Side-chain edits in a minibinder against a Streptomyces DUF6183 family protein

The binder covered a mostly helical surface of a DUF6183 family protein from Streptomyces. Aromatic and aliphatic side chains made up much of this surface, interspersed with arginines and aspartates, with a glycine-rich stretch at one edge. All structures and binding changes described here were predicted by computation, and none was measured.

Target sequence: MRFFALPEPLDPGDFGMSFLERLPLDCLRGDGSGVACATTVDDVLDELFRAAYHGGINGRGQGGAYARLFAWDALYALMGLPVHVPFLEAVRRTADHRWVRFVASTPWFHHDTADLGLAVLDPSRTRVAVLAATDTDVTAPDASARP

Starting binder sequence: SNRDIFKLEAKDKNGRNVEAEVDIFPLSDGDYVVVIRLPDGSIVEIGKLADKGIKTKKDLVKYILKVLKEHGIIVKSVKDYYGEKFKKVFEDLL

A model of the two together, with the target as the first chain:
Amino acid sequence: MRFFALPEPLDPGDFGMSFLERLPLDCLRGDGSGVACATTVDDVLDELFRAAYHGGINGRGQGGAYARLFAWDALYALMGLPVHVPFLEAVRRTADHRWVRFVASTPWFHHDTADLGLAVLDPSRTRVAVLAATDTDVTAPDASARP
Amino acid sequence: SNRDIFKLEAKDKNGRNVEAEVDIFPLSDGDYVVVIRLPDGSIVEIGKLADKGIKTKKDLVKYILKVLKEHGIIVKSVKDYYGEKFKKVFEDLL
């Protein structure tokens, strides 16, 4: 997961693939052959769960419960939320953020269903968080980190 | 949305007003995963519900309320929610 501070607020309309390709991201290094689309909190949480579930966290007890907890931890980190913020508040605060899901044809990705590209612009439009994952490199965060 | 997220008003062992949170997420095989955040911030994870004999939405909500009670949390009402599948079931059981 990577974080970028912007010198000036970014217009939400400029928060797309052309902007992401200018960031120093290994997953986008090389030719600009990618697509970024606006997305929703439901899609973000589903994509985070899918990445963790296919990343091999699935075997840690309650039939995918651990992957679901990882999805919450990743959402909080992407948004910069304190761990004490309620789940429902976090979901509703996603509306104050700009979310994009991206895919790219770079060699960094395996081009399968375990690939994940998420980027988020914070409410001040001065902070960008990017999560890129491929295959089984996604590791579950410490579950006790939640208050 | 395929998920349901609840903020619940409850009482603890000492009769104090507390809040608990429940996230209900369906799996592709028709089972569910449930994550509960207790008032102290600790997490309870529930999976493999078919192995527990849980077959209906009502059975699932009853089981969630039982787990909360085992942790000293007596749910009184739904304070807030997100989703469409479990709200009525929770309200009917409370």

The 94-residue binder laid its strands across target Phe49, Ala65, Arg68, Leu69, Trp72, Phe87 and Leu88, while its N-terminal loop reached target Asp42 and Asp46. Each candidate carried one edit and was compared with the template, meaning the best design up to that point.

The first candidate changed valine 35 to leucine in the binder's third strand, and predicted binding was much stronger. Valine had rested against target Arg68, whereas leucine reached Leu69 as well, so the longer nonpolar side chain probably filled the space better. Binder Arg3 also gained contact with target Asp42, although binder Arg37 and Ile43 lost their links to target Val85 and Leu69, respectively. This candidate became the template.

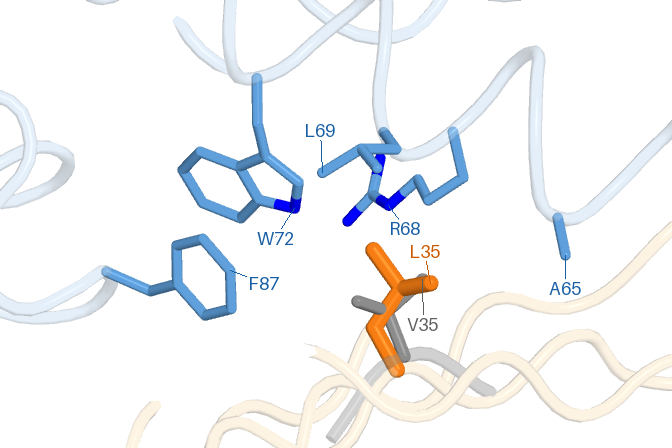
Valine 35 to leucine, with the old side chain in gray, the new one in orange, and target residues including Arg68 and Leu69 in blue. Dashes in these pictures mark polar contacts in a single prediction; only those that persist from model to model count as bonds in the text.

Changing lysine 7 to phenylalanine in the first strand was predicted to weaken binding greatly. The lysine had only grazed target Pro86 and Leu88, which did little to explain so large a loss. The candidate could not be placed reliably on the target, and Lys7 stayed.

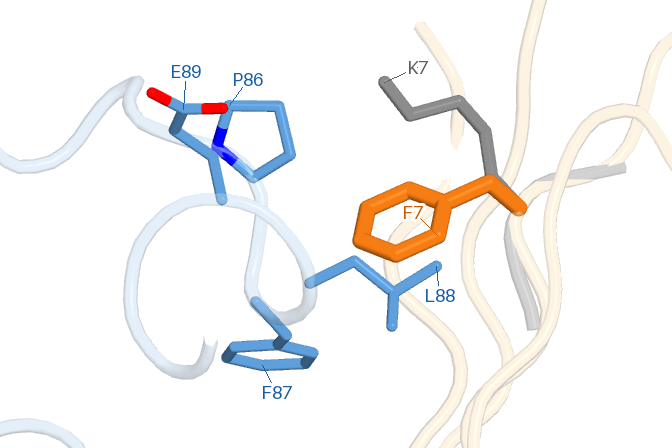
Lysine 7 to phenylalanine, overlaid on the template's pose near target Pro86, Phe87 and Leu88.

With leucine 35 changed to histidine, predicted binding was much weaker, and no dependable bound arrangement emerged. A polar, rigid ring was plausibly a poor substitute for leucine against target Leu69 and the hydrocarbon stem of Arg68. The template kept Leu35.

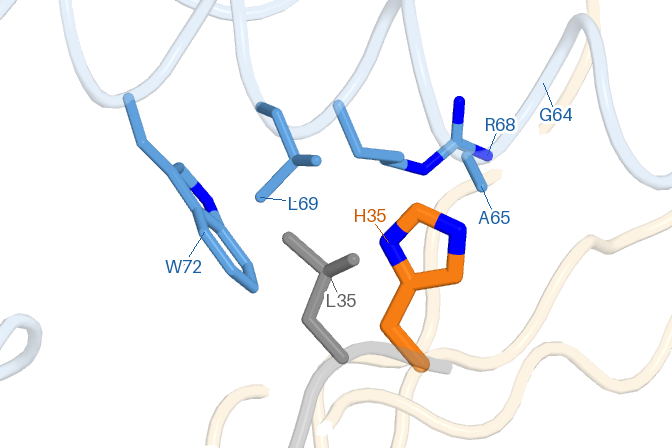
Leucine 35 to histidine beside target Ala65, Arg68, Leu69 and Trp72.

The edit of glutamate 45 to leucine, in the fourth strand, was predicted to weaken binding sharply and was dropped. Glutamate had touched target Ala65 without forming a salt bridge. The candidate's position on the target was uncertain, so the contacts left the loss unexplained.

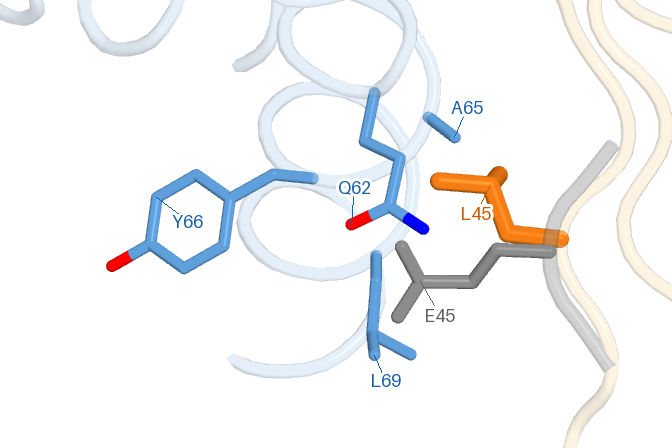
Glutamate 45 to leucine, overlaid on the template's pose near target Ala65, Tyr66 and Leu69.

In the second strand, changing aspartate 23 to isoleucine made predicted binding much weaker. Aspartate had formed a salt bridge with target Arg68 and a hydrogen bond to Trp72. Isoleucine still lay against target Trp72 and Phe87 but could make neither polar interaction, and binder Phe25 and Leu27 lost touch with target Phe49. Nonpolar contact alone seemed insufficient here, and Asp23 remained.

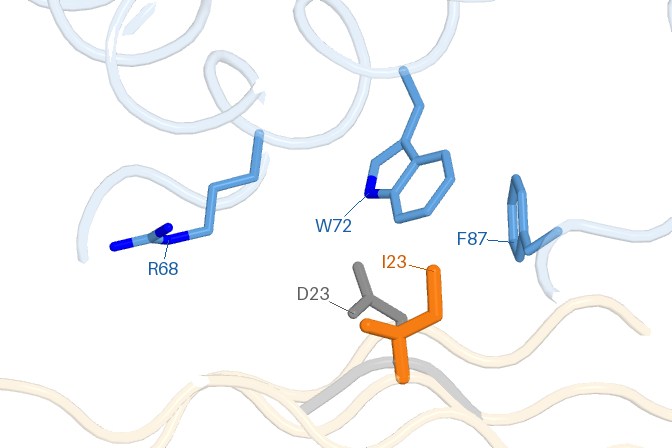
Aspartate 23 to isoleucine among target Arg68, Trp72 and Phe87.

A candidate changing arginine 3 to methionine, in the N-terminal loop, had much weaker predicted binding. Despite lying near the like charge of target Arg68, the arginine had formed salt bridges with Asp42 and Asp46 and a hydrogen bond to the Asp42 backbone. Methionine kept only the contact with target Leu45. The binder shifted, and its Glu21 left target Pro86 and Phe87 for Arg68, suggesting that Arg3 had helped hold this template in place. The edit was set aside.

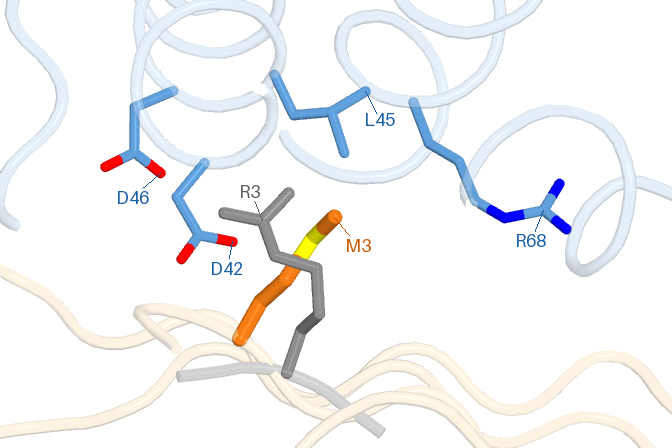
Arginine 3 to methionine near target Asp42, Leu45, Asp46 and Arg68.

Changing arginine 3 to phenylalanine was predicted to weaken binding greatly as well. The ring met target Asp42 and Leu45, but the salt bridges were gone, the binder shifted, and its Glu21 again traded target Pro86 and Phe87 for Arg68. That displacement may have accounted for much of the cost. The template was unchanged.

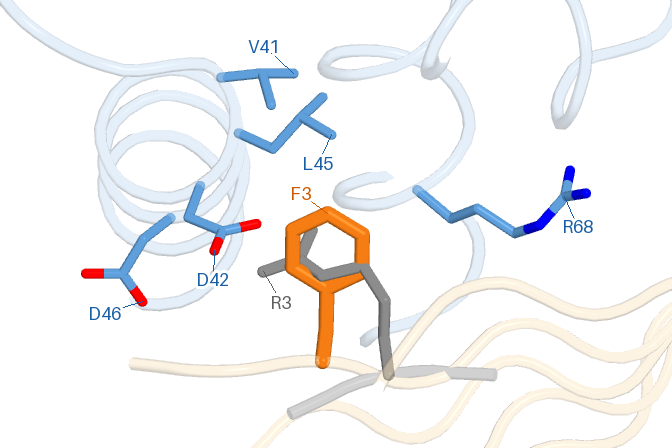
Arginine 3 to phenylalanine near target Val41, Asp42, Leu45 and Asp46.

The edit of glycine 47 to aspartate, in a loop after the fourth strand, was predicted to strengthen binding. Glycine had made no consistent contact, whereas aspartate settled against target Gly63 and Ala65 and formed hydrogen bonds to the backbone of Gly64 and Ala65. Those residues began a helix, where exposed backbone NH groups typically welcome a carboxylate, and such capping probably explained the gain. Asp47 joined Leu35 in the template.

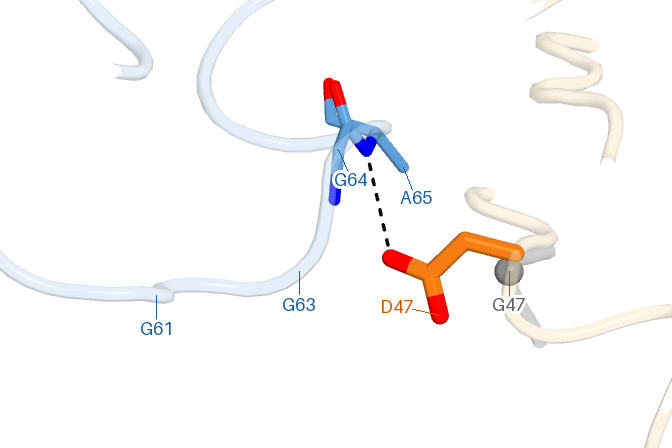
Glycine 47 to aspartate beside target Gly61, Gly63, Gly64 and Ala65.

When the fourth strand's isoleucine 43 was changed to threonine, predicted binding was weaker. In this template the isoleucine leaned on target Phe87, but the smaller, more polar threonine found no lasting partner, and binder Asp47 lost touch with target Gly63. Reduced nonpolar cover for Phe87 was a likely cause, and Ile43 was retained.

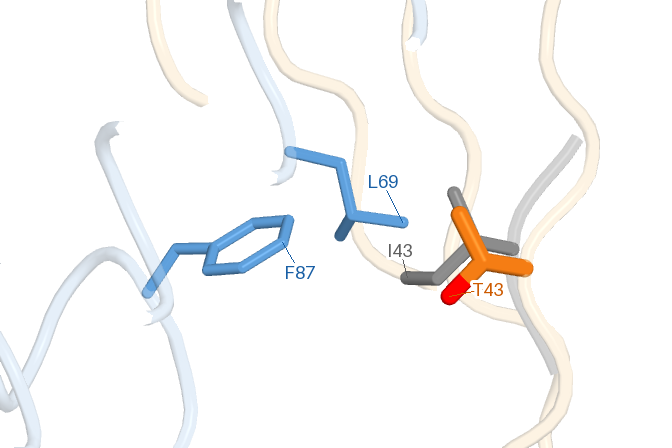
Isoleucine 43 to threonine near target Leu69 and Phe87.

Changing arginine 37 to lysine in the third strand left predicted binding about the same. Lysine preserved the contact with target Phe87 and added a hydrogen bond to the Val85 backbone. Either long, positive side chain appeared to serve, and the template kept arginine.

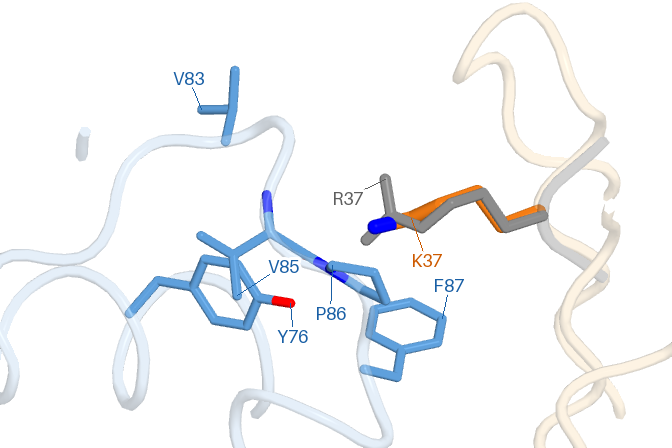
Arginine 37 to lysine near target Tyr76, Val83, Val85 and Phe87.

The edit of aspartate 23 to glutamate was predicted to weaken binding severely and was not kept. Glutamate retained the salt bridge with target Arg68 and the hydrogen bond to Trp72, but lost contact with Phe87. The contacts explained this only in part; perhaps the extra methylene group could not fit without strain.

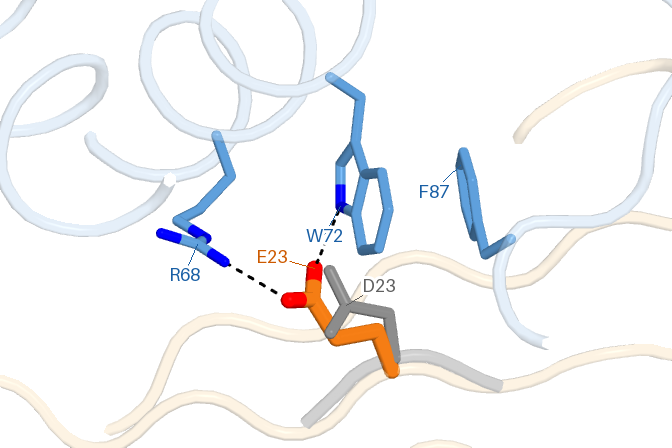
Aspartate 23 to glutamate among target Arg68, Trp72 and Phe87.

In the fifth strand, changing aspartate 80 to asparagine made little difference to predicted binding. The neutral amide stayed against target Leu88 but gave up the salt bridge with Arg92. Binder Tyr81 also lost its backbone hydrogen bond to that arginine, and binder Tyr82 parted from target Leu88. These interactions seemed to contribute little, and the template stayed as it was.

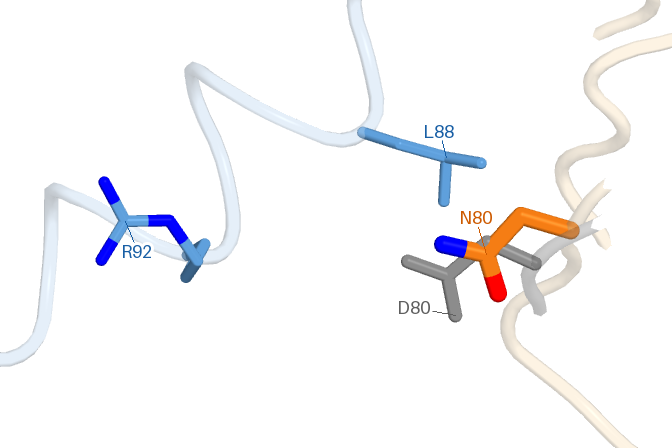
Aspartate 80 to asparagine beside target Leu88 and Arg92.

With valine 33 changed to glycine in the third strand, predicted binding was weaker. Valine had covered target Gly64, Ala65 and Arg68, and glycine had no side chain to do so. Binder Phe25 picked up contact with Gly64 and Ala65, apparently without making up the difference. Glycine may also have loosened the strand, and Val33 stayed.

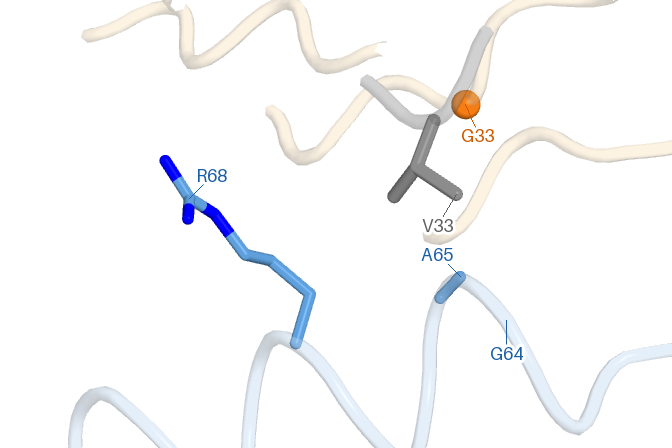
Valine 33 to glycine beside target Gly64, Ala65 and Arg68.

Changing aspartate 80 to glutamate left predicted binding essentially unchanged and was not adopted. The salt bridge with target Arg92 survived while the contact with Leu88 went, the reverse of the asparagine case. Hydrogen bonds from binder Glu21 to target Leu88 and from binder Tyr81 to target Arg92 also disappeared. Position 80 appeared tolerant of modest changes in length or charge.

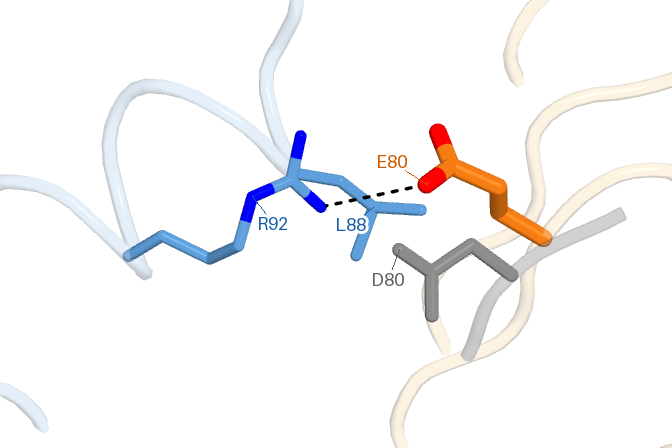
Aspartate 80 to glutamate beside target Leu88 and Arg92.

The candidate changing aspartate 23 to glutamine had much weaker predicted binding. Glutamine kept the hydrogen bond to target Trp72 but lost both the Arg68 salt bridge and the Phe87 contact. Binder Arg3 also loosened its hold on target Asp42, and binder Phe25 left target Phe49. Taken with isoleucine and glutamate, this suggested that both charge and short reach mattered, and Asp23 remained.

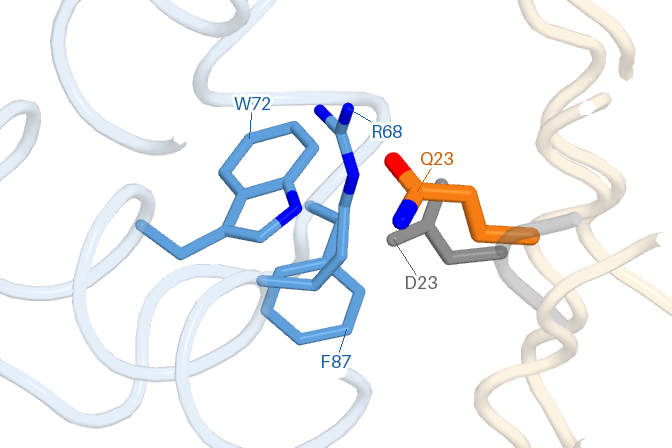
Aspartate 23 to glutamine among target Arg68, Trp72 and Phe87.

Changing glutamate 21 to alanine in the second strand was predicted to weaken binding greatly. Glutamate had lain against target Pro86 and Phe87 and formed hydrogen bonds to the backbone of Phe87 and Leu88, at the start of another helix. A methyl group cannot accept such bonds, which may explain why the candidate had no well-defined placement. The template kept Glu21.

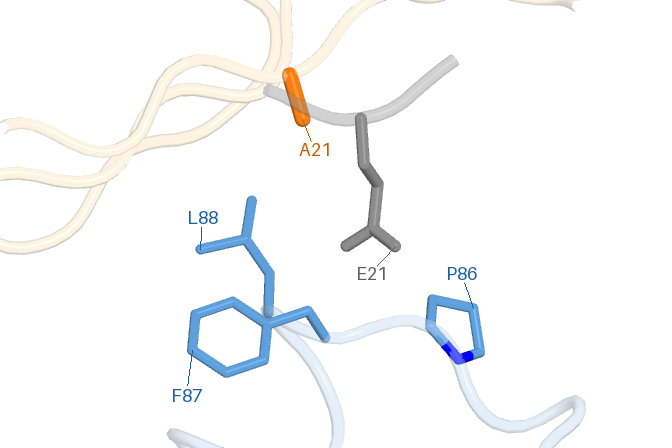
Glutamate 21 to alanine beside target Pro86, Phe87 and Leu88.

After the edit of glutamate 84 to lysine, in a binder loop, predicted binding was about the same. Neither side chain engaged the target consistently, which presumably made the charge reversal harmless. It was not carried forward.

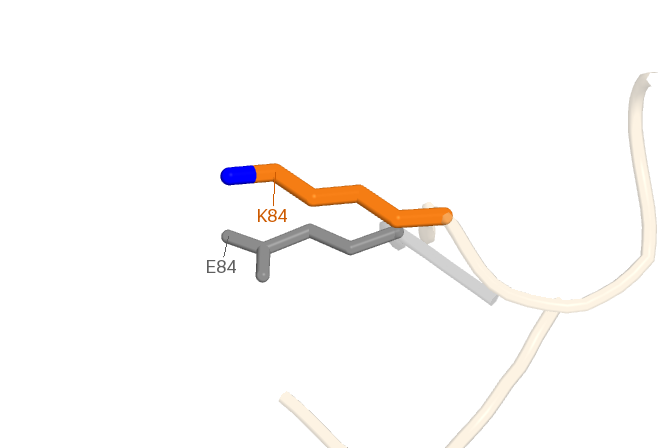
Glutamate 84 to lysine, with no target residue near enough to be drawn.

Changing arginine 3 to phenylalanine, now in the template containing Asp47, was predicted to strengthen binding, and the edit was kept. In place of arginine's salt bridges, the ring nestled against target Asp42, Leu45, Trp72 and Val91, and a positive charge near target Arg68 was removed. Binder Asn2 took up hydrogen bonding to target Asp42 and Asp46. Only Asp47 distinguished this candidate from the earlier phenylalanine one, so its grip on the target backbone may have steadied the binder enough for the ring to seat.

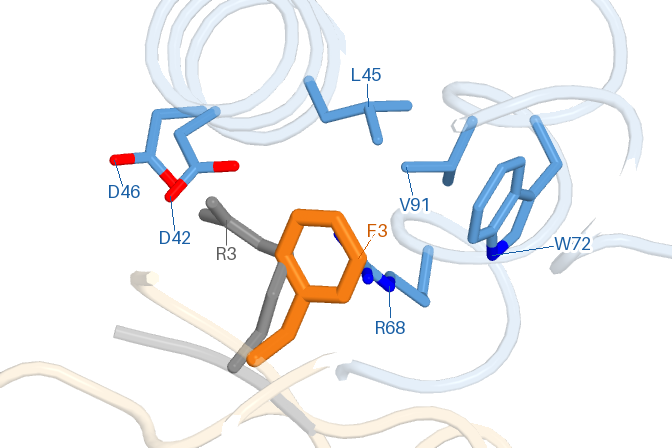
Arginine 3 to phenylalanine among target Asp42, Leu45, Trp72 and Val91.

The best design overall combined valine 35 to leucine, glycine 47 to aspartate and arginine 3 to phenylalanine. Its predicted binding was much stronger than that of the starting design, and its interface was modelled with confidence.

Final binder sequence: SNFDIFKLEAKDKNGRNVEAEVDIFPLSDGDYVVLIRLPDGSIVEIDKLADKGIKTKKDLVKYILKVLKEHGIIVKSVKDYYGEKFKKVFEDLL

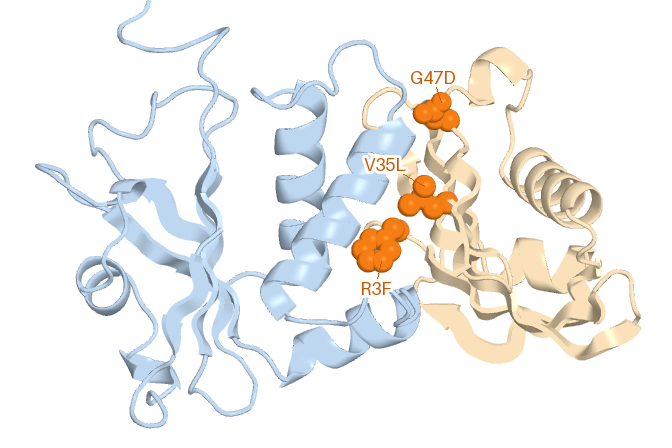
The whole final complex, with the target in pale blue, the binder in pale orange, and side chains that differ from the start as orange spheres.

The predictions favored a binder with precisely placed carboxylates around a nonpolar contact surface. Binder Glu21 and Asp47 met backbone groups where target helices began, at Phe87 and Gly64, while binder Asp23 paired with target Arg68 and Trp72. Among the binder's nonpolar positions, the preferred side chains were valine at 33 over target Gly64 and Ala65, leucine at 35 against target Arg68 and Leu69, and isoleucine at 43 beside target Phe87. At binder position 3, phenylalanine was favored only with Asp47 present; without it, arginine fared far better than either nonpolar replacement.

The predictions argued against lengthening or neutralizing binder Asp23, trimming Glu21 or Val33, and introducing histidine at 35 or threonine at 43. They also disfavored phenylalanine at 7 and leucine at 45, so added hydrophobicity was no general route to stronger predicted binding. Binder positions 37, 80 and 84 tolerated the polar substitutions tried and appeared to offer the most freedom.